A binder at this site on an antibiotic biosynthesis monooxygenase from Thermoleophilia had to cover nonpolar helical surface while accommodating nearby charged side chains and the polar backbone of a loop and strand. Burying the first is generally favorable, whereas burying the others costs hydration unless they find new partners.

The target sequence, possibly a single domain of the protein, was: MIIVIARFRPHPDRREELVALLAEVQEASRRDDGCLDYGYFSEVVDPTSFIAVEEWRDREALDGHLRQDHVARLVAALPQLGDGRPEIQVHEIASSGPMQVPT

The starting binder, a 121-residue nanobody, was: QVQLQESGGGLVQAGGSLRLSCAASGTILDSYVIGWYRQAPGKEREFVAAIADDNITVYADSVKGRFTISRDNAKNTVYLQMNSLKPEDTAVYYCAVFDIDPDDRELDFYWGQGTQVTVSS

Structure prediction before any mutation:
């Protein structure tokens, strides 16, 4: 299982355009093969700080996602719609399960 | 590091064609997305076209059906075929490469120096 965390910001004058594109990419990405979860969020205290949280079955699923046209559209739009460079972390998960309460 | 060199710009009459080339030094195969952007005098830079794979292309609405982006991996080169050119297409055209650098954990942007396209009426 792969978790992807991406952090980025909209250009101040382009926030609504970026949000509209992110909504389209989110909807399409949730249909990509091996997508377990996918979402874009803004930080409660600083709403100009956006985060993507993505969950993929395996590396093959993530690689397939990165080849989709909706991802290419987002990346190509970032010079106009984004502010600064996105930070992207990929995490390979050794184990996953429900939270367990300590005894 | 990727270094980009645009070529193929020039003066052309309206209705004419030009082919722009973007030759990359370094490994263009490490690049995630390669795109063309343009900036007309007194205007902001705007998106024109991008390619992520031979089968994945994205175009601005203003150029759809007139412009075609392609790449030749053997030559480490991306092309922009521009047909049915209009005076409104007059701009400096920039090639850009977007890559994910695993050491920096950022999506990196690399820009060329630009090539002038002038379309006369």
């Amino acid at each position: 299982m792969i978790i992807v965390i991406a952090r980025f910001r909209p250009h101040p004058d382009r926030r609504e355009e970026l949000v509209a594109l992110l909504a389209e990419v989110q909807e399409a990405s949730r249909r990509d093969d091996g997508c377990l979860d996918y979402g874009y969020f803004s930080e409660v205290v600083d709403p100009t700080s956006f985060i993507a949280v993505e969950e993929w079955r395996d590396r093959e699923a993530l690689d397939g996602h990165l080849r989709q046209d909706h991802v290419a559209r987002l990346v190509a739009a970032l010079p106009q719609l984004g502010d600064g460079r996105p930070e992207i972390q990929v995490h390979e998960i050794a184990s996953s399960g429900p939270m367990q309460v300590p005894t | 590091q990727v270094q980009l060199q645009e070529s193929g710009g020039g003066l052309v009459q309206a209705g004419g064609s030009l082919r722009l080339s973007c030759a990359a030094s370094g490994t263009i195969l490490d690049s995630y997305v390669i795109g063309w952007y343009r900036q007309a005098p007194g205007k902001e830079r705007e998106f024109v076209a991008a390619i992520a794979d031979d089968n994945i292309t994205v175009y601005a609405d203003s150029v759809k059906g007139r412009f075609t982006i392609s790449r030749d991996n053997a030559k480490n080169t991306v092309y922009l075929q521009m047909n049915s050119l209009k005076p409104e297409d007059t701009a400096v055209y920039y090639c850009a490469v977007f890559d994910i650098d695993p050491d920096d954990r950022e999506l990196d942007f690399y820009w060329g120096q630009g090539t002038q396209v002038t379309v006369s009426s």

Residues are numbered sequentially along each chain, without an antibody numbering scheme. All structures and changes in binding were computed, and none was checked by experiment.

In the starting model, binder Tyr32 in CDR1 hydrogen-bonded to the backbone of target Leu66. CDR2 and framework residues lay along the target's helical surface, and CDR3 paired its backbone with target Pro86 and Ile88. In each round, a script mutated the parent, meaning the best binder so far, and the variant was compared with it.

## Round 1: F98Y, D108K

The CDR3 mutations F98Y and D108K greatly decreased predicted affinity, and the parent was kept. Binder Phe98 had rested on target Val75 and Pro79, and binder Asp108 had formed a salt bridge with target Arg85. The variant could not be placed reliably. A hydroxyl on a nonpolar patch and a positive charge facing arginine were both plausible liabilities.

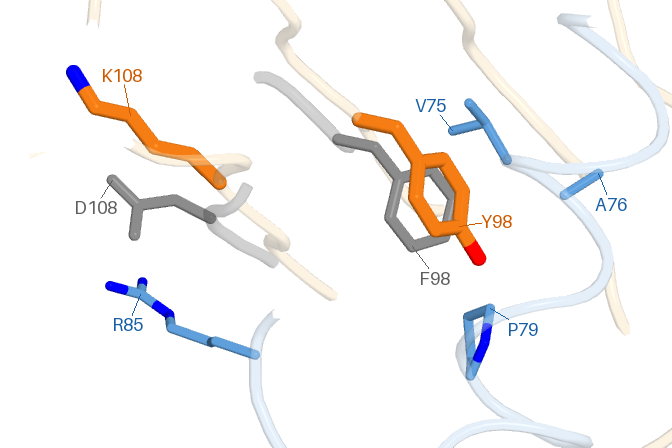
F98Y and D108K are shown with target Val75, Ala76, Pro79 and Arg85, with old side chains in gray, new ones in orange and target residues in blue. Here and below, any dashes link polar atoms that lie close in one sampled model; the text counts only contacts that most of the models share.

## Round 2: F98V, R105W

Together, F98V and R105W in CDR3 were predicted to be roughly neutral and were not adopted. Binder Val98 retained target Val75 but no longer reached Pro79. Binder Trp105 gave up the arginine's salt bridge to target Glu87 while preserving the backbone hydrogen bond to Ile88, suggesting that the charge pair was dispensable.

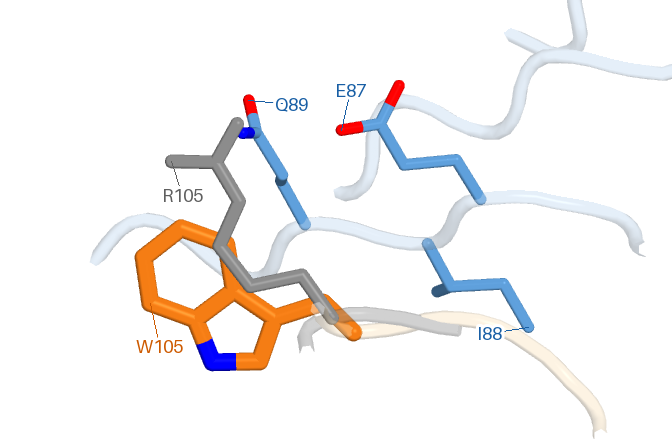
R105W is shown with target Glu87, Ile88 and Gln89.

## Round 3: D54V, F98I

D54V in CDR2 and F98I in CDR3 increased predicted affinity, and this variant became the parent. Binder Asp54 had lacked a stable partner, whereas Val54 packed against target Arg67, whose side chain has a nonpolar stem. Binder Ile98 covered target Val75 and Pro79 as phenylalanine had, with less bulk. Either mutation could have supplied the gain.

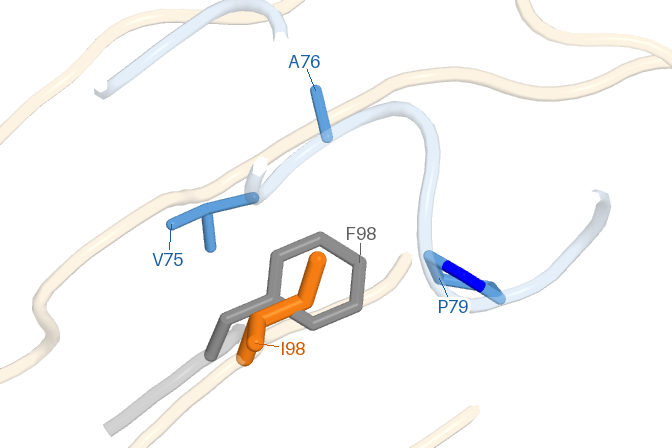
F98I is shown with target Val75, Ala76 and Pro79.

## Round 4: R105K, F109M

The CDR3 pair R105K and F109M was computed to be unfavorable and was discarded. Binder Lys105 kept the backbone bond to target Ile88 but lost contact with Gln89. Flexible Met109 only grazed target Pro79 and Pro86, against which the binder's phenylalanine had packed. Binder Tyr32 also lost its hold on target Leu66 and Val75, so the cost may have extended beyond CDR3.

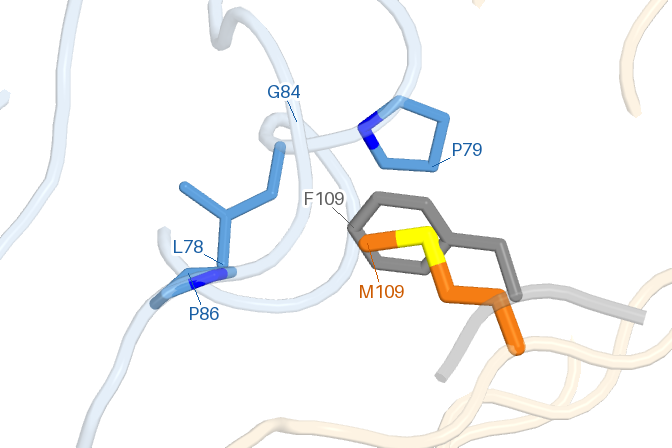
F109M is shown with target Leu78, Pro79, Gly84 and Pro86.

## Round 5: V54R, L107A

With V54R in CDR2 and L107A in CDR3, the variant ranked lower than the parent, which was retained. Binder Arg54 lost the valine's contact with target Arg67, possibly through charge repulsion. Binder Ala107 kept the backbone bond to target Pro86 and added one to Arg85, but no longer reached Ile88. Reduced nonpolar packing probably outweighed the added bond.

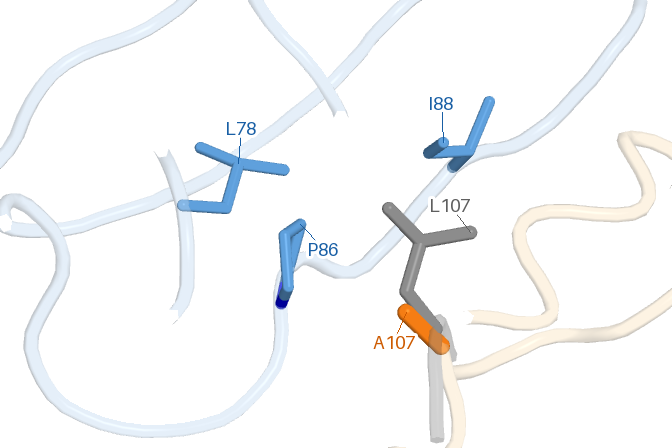
L107A is shown with target Leu78, Pro86 and Ile88.

## Round 6: R105Y, F109Y

R105Y and F109Y in CDR3 were predicted to be tolerated, with no clear gain, so the parent stood. Binder Tyr105 exchanged the backbone bond to target Ile88 for hydrogen bonds to Arg59 and Asp63 and packing that included Leu62, Leu66 and Val90. Binder Tyr109 stayed on target Pro79 but traded Pro86 for Arg85. The salt bridge from binder Glu106 to target Arg85 disappeared, and gains and losses apparently balanced.

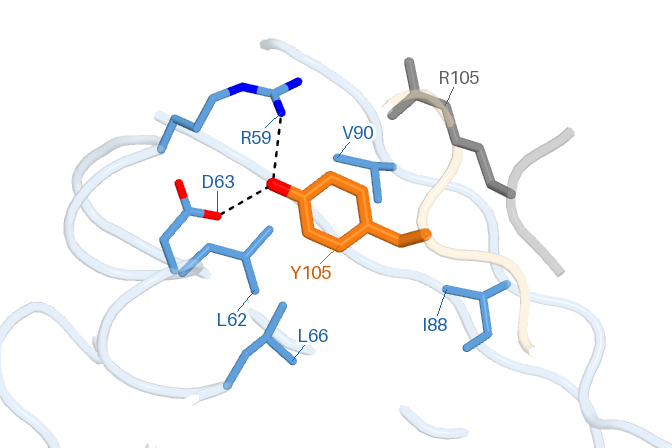
R105Y is shown with target Arg59, Leu62, Asp63, Leu66, Ile88 and Val90, with the old binder superimposed on the new pose.

## Round 7: I98Y, L107K

I98Y and L107K in CDR3 were predicted to be severely damaging and were dropped. No dependable binding mode emerged. Binder Ile98 had covered target Val75 and Pro79, and binder Leu107 had covered target Pro86 and Ile88, so both mutations brought polar groups to nonpolar surface. This echoed the earlier result with Tyr98, although tyrosine was again not tested alone.

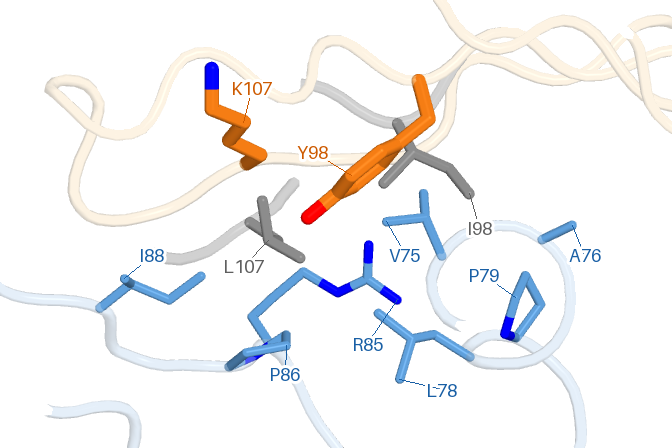
L107K and I98Y are shown with target Val75, Pro79, Arg85, Pro86 and Ile88.

## Round 8: V58W, E106Y, L107Y, F109W

Combining V58W in CDR2 with E106Y, L107Y and F109W in CDR3 sharply decreased predicted affinity, leaving the parent in place. Binder Trp58 kept target Arg73 but shifted from Ala72 to Ala76. Binder Tyr106 forfeited the salt bridge to target Arg85, Tyr107 lost packing on target Pro86, and Trp109 added target Leu78. Binder Tyr37 and Arg45 both left target Gln80, suggesting that the added bulk disturbed the fit.

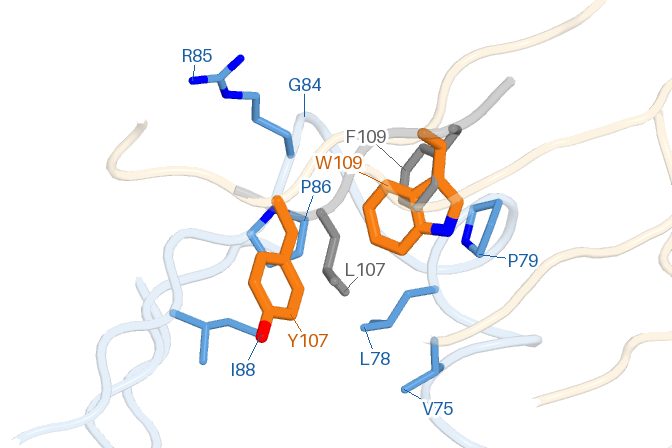
F109W and L107Y are shown with target Leu78, Pro79, Arg85, Pro86 and Ile88.

## Round 9: I98F, D101N, E106T, F109Y

The CDR3 set I98F, D101N, E106T and F109Y was predicted to be deleterious and was not retained. Binder Phe98 touched target Val75 but lost Pro79, while position 101 remained unengaged. Binder Thr106 packed on target Arg85 without the salt bridge, and Tyr109 gained a hydrogen bond to the target Val75 backbone but left Pro86. Poorer coverage of the prolines may have contributed.

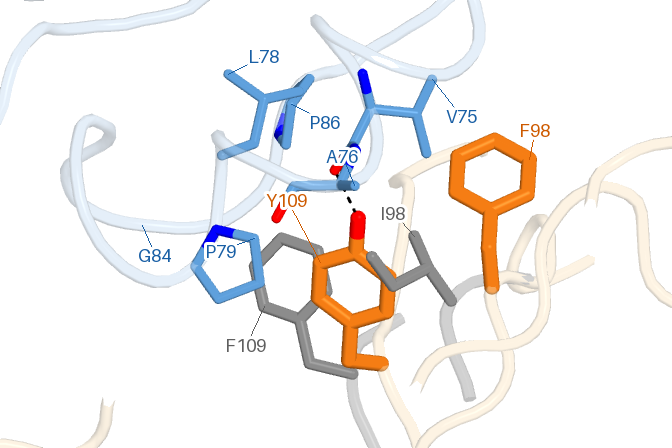
F109Y and I98F are shown with target Val75, Leu78, Pro79 and Pro86.

## Round 10: D101Y, R105Y

A variant carrying D101Y and R105Y in CDR3 ranked far lower and was set aside. Previously unengaged, binder position 101 now packed on target Leu66, and Tyr105 kept the backbone bond to target Ile88. Binder Tyr32, however, lost its bond to target Leu66 and its packing on Leu66 and Val75. Since R105Y had been tolerated in round 6, displacement of Tyr32 by Tyr101 was a plausible cause.

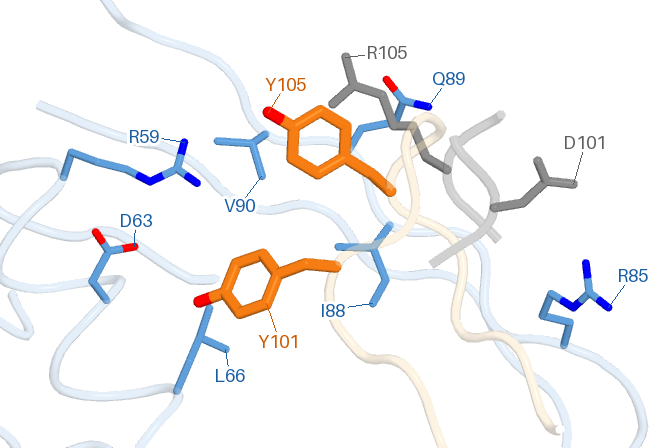
R105Y and D101Y are shown with target Arg59, Asp63, Leu66, Ile88 and Gln89.

## Round 11: I100F, R105P

I100F and R105P in CDR3 were predicted to be beneficial and were carried forward. Binder Phe100 reached target Ile88, where isoleucine had made no lasting contact. Binder Pro105 preserved the backbone bond to target Ile88, necessarily through its carbonyl, and binder Glu106 and Leu107 gained backbone hydrogen bonds to target Arg85. Added packing and a stiffer loop were both possible explanations.

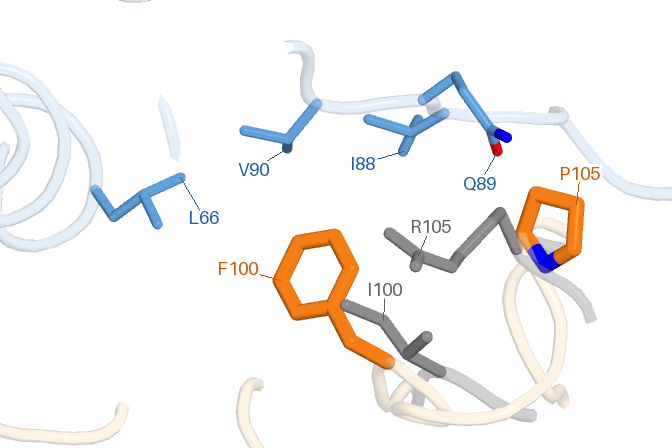
R105P and I100F are shown with target Leu66, Ile88, Gln89 and Val90.

## Round 12: I56V, F100L

Predicted affinity decreased with I56V in CDR2 and F100L in CDR3, and neither was kept. Binder Ile56 had spanned target Arg67, Gln68 and Asp69, whereas Val56 touched only Asp69. Binder Leu100 lost the ring's contact with target Ile88. Both replacements remained hydrophobic, which suggested that reach mattered at one or both positions.

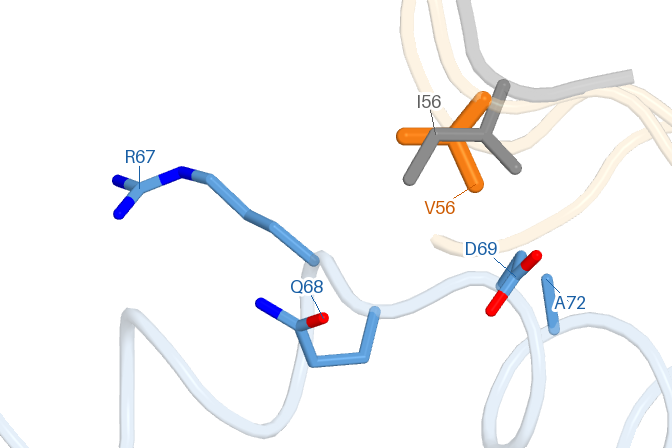
I56V is shown with target Arg67, Gln68, Asp69 and Ala72.

## Round 13: I56N, D108W

I56N in CDR2 and D108W in CDR3 were computed to be strongly unfavorable, so the parent was unchanged. The model did not settle on a trustworthy complex. The mutations removed the binder's nonpolar side chain against target Arg67 to Asp69 and its Asp108 salt bridge to target Arg85, and either loss could have been responsible.

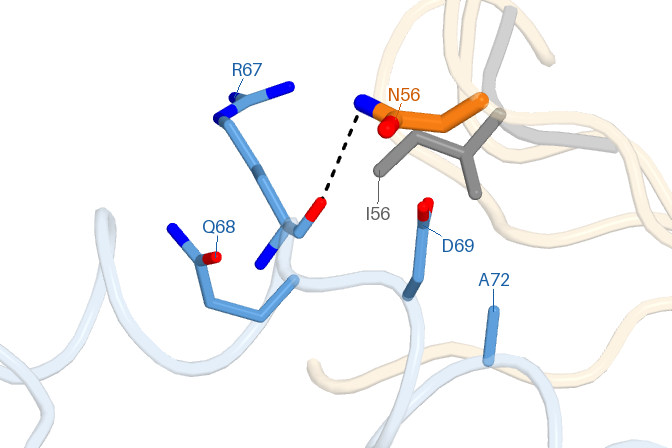
I56N is shown with target Arg67, Gln68, Asp69 and Ala72.

## Round 14: A50L, V58Y

The CDR2 mutations A50L and V58Y ranked far below the parent and were rejected. Binder Leu50 packed on target Ala76, which alanine had only brushed, and Tyr58 added target Asp69 and Ala76 to the valine's Ala72 and Arg73. Yet binder Tyr32 separated from target Leu66 and Val75. The larger side chains may have pushed the binder out of position.

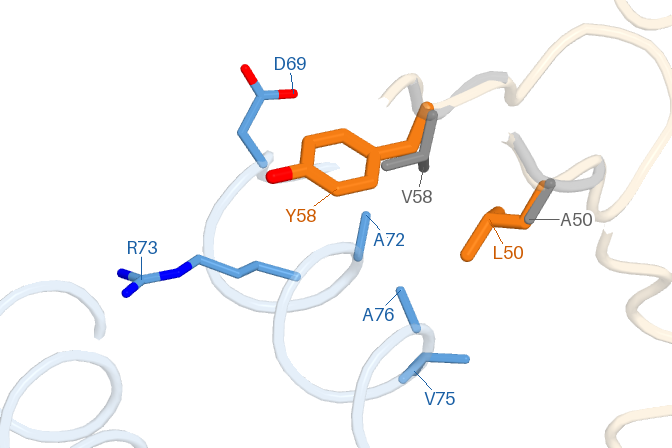
V58Y and A50L are shown with target Asp69, Ala72, Arg73, Val75 and Ala76, with the old binder superimposed on the new pose.

## Round 15: L29D, A52T, E106T, F109V

L29D in CDR1, A52T in CDR2, and E106T and F109V in CDR3 were together predicted to be advantageous, giving a new parent. Binder position 29 stayed unengaged, and position 52 still only skimmed target Ala72. Binder Thr106 gave up its salt bridge and backbone bond to target Arg85 but removed a negative charge beside target Glu87. Binder Val109 packed on target Pro79 instead of Arg85 and Pro86. Relief of repulsion may have helped, but E106T had also appeared in the lower-ranked variant of round 9, and the contacts singled out no cause.

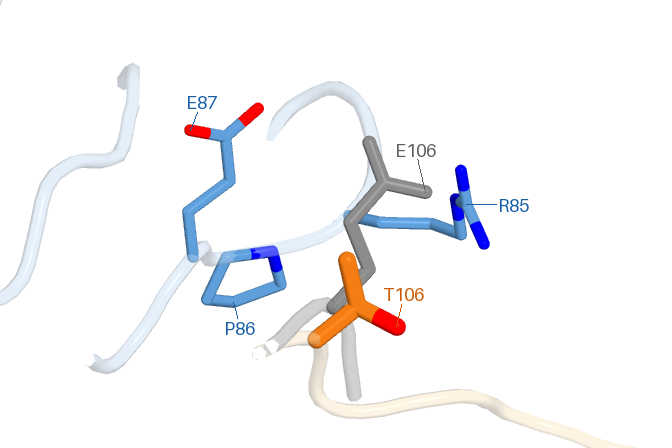
E106T is shown with target Arg85, Pro86 and Glu87.

## Round 16: Y32K, L107T

Y32K in CDR1 and L107T in CDR3 caused a large decrease in predicted affinity and were abandoned. Binder Lys32 lost the tyrosine's contacts with target Leu66 and Val75, while Thr107 lost both packing and backbone pairing with target Pro86. The bond from binder Pro105 to target Ile88 also vanished, consistent with loosening in both the helical and strand regions.

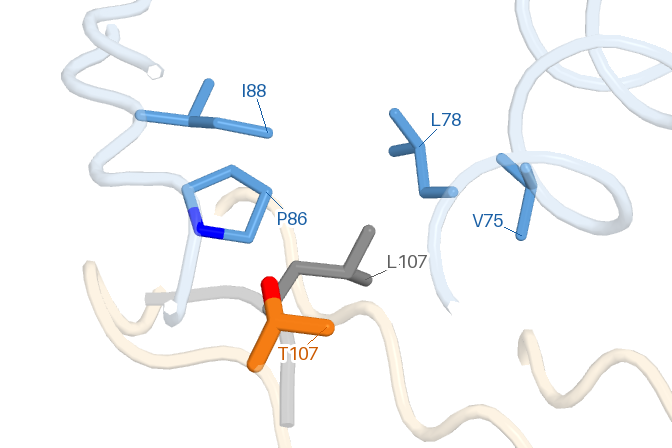
L107T is shown with target Val75, Leu78, Pro86 and Ile88.

## Round 17: Y32V, I56D

The pairing of Y32V in CDR1 with I56D in CDR2 was predicted to be highly deleterious, and the parent remained. No credible arrangement was obtained. Valine at binder position 32 lacked the hydroxyl to bond with the target Leu66 backbone, and Asp56 would have put a negative charge beside target Asp69.

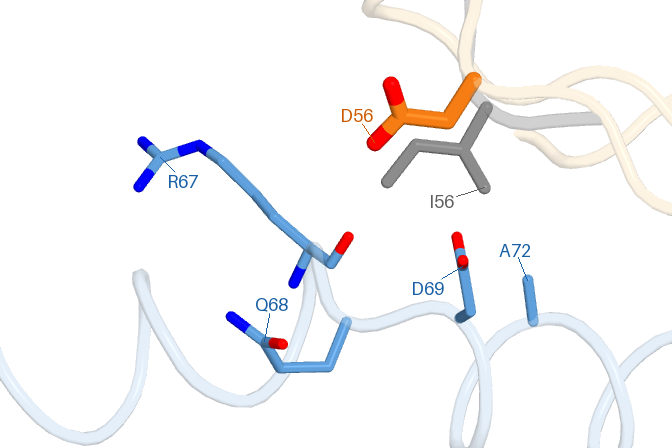
I56D is shown with target Arg67, Gln68, Asp69 and Ala72.

## Round 18: V58L, D104L

V58L in CDR2 and D104L in CDR3 left predicted affinity about the same and were not incorporated. Binder Leu58 packed on target Ala72 and Arg73 just as valine had, and position 104 had no consistent target partner before or after.

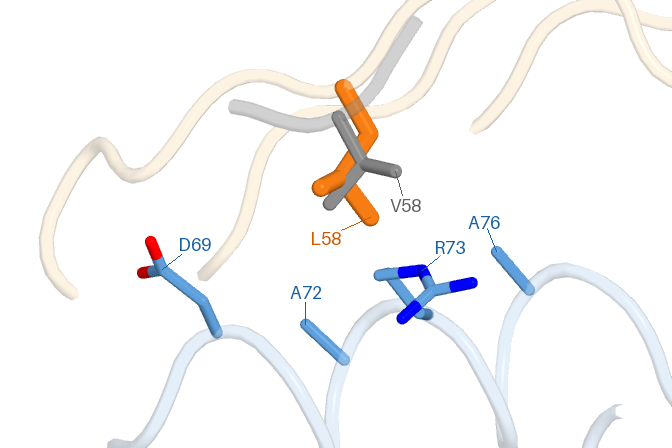
V58L is shown with target Asp69, Ala72, Arg73 and Ala76.

## Design and interface

The best design was that of round 15, which carried L29D, A52T, D54V, F98I, I100F, R105P, E106T and F109V. It ranked far higher than the starting binder, and its interface was predicted with confidence.

Its sequence was: QVQLQESGGGLVQAGGSLRLSCAASGTIDDSYVIGWYRQAPGKEREFVAAITDVNITVYADSVKGRFTISRDNAKNTVYLQMNSLKPEDTAVYYCAVIDFDPDDPTLDVYWGQGTQVTVSS

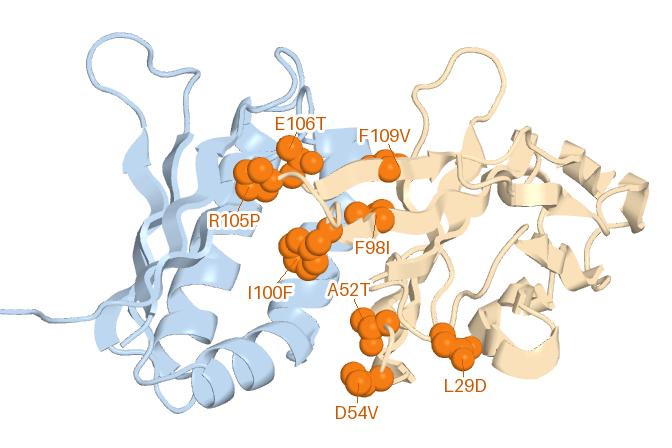
The final complex is shown with the target in pale blue, the binder in pale orange and side chains differing from the start as orange spheres.

Although no mutation was tested alone, the predictions favored binder Tyr32 bonded to the target Leu66 backbone and packed on Leu66 and Val75. Every variant that lost this bond ranked lower. Along the helical surface, they favored aliphatic binder side chains of moderate size: Val54 on target Arg67, Ile56 on Asp69, valine or leucine at 58 on Ala72 and Arg73, Ile98 on Val75 and Pro79, and Val109 on Pro79. Binder framework residues Tyr37, Phe47 and Trp111 completed the cover over target Ala76 and Pro79.

At the loop and strand, the predictions favored binder Phe100 on target Ile88, backbone pairing from binder Pro105 and Leu107 to target Ile88 and Pro86, and binder Asp108 opposite target Arg85. The salt bridges from binder positions 105 and 106 appeared dispensable. The predictions disfavored variants that replaced Tyr32, Leu107 or Asp108, shortened Ile56 or made it polar, placed tyrosine at 98 or 101, or introduced aromatic bulk at 58, even when new contacts formed.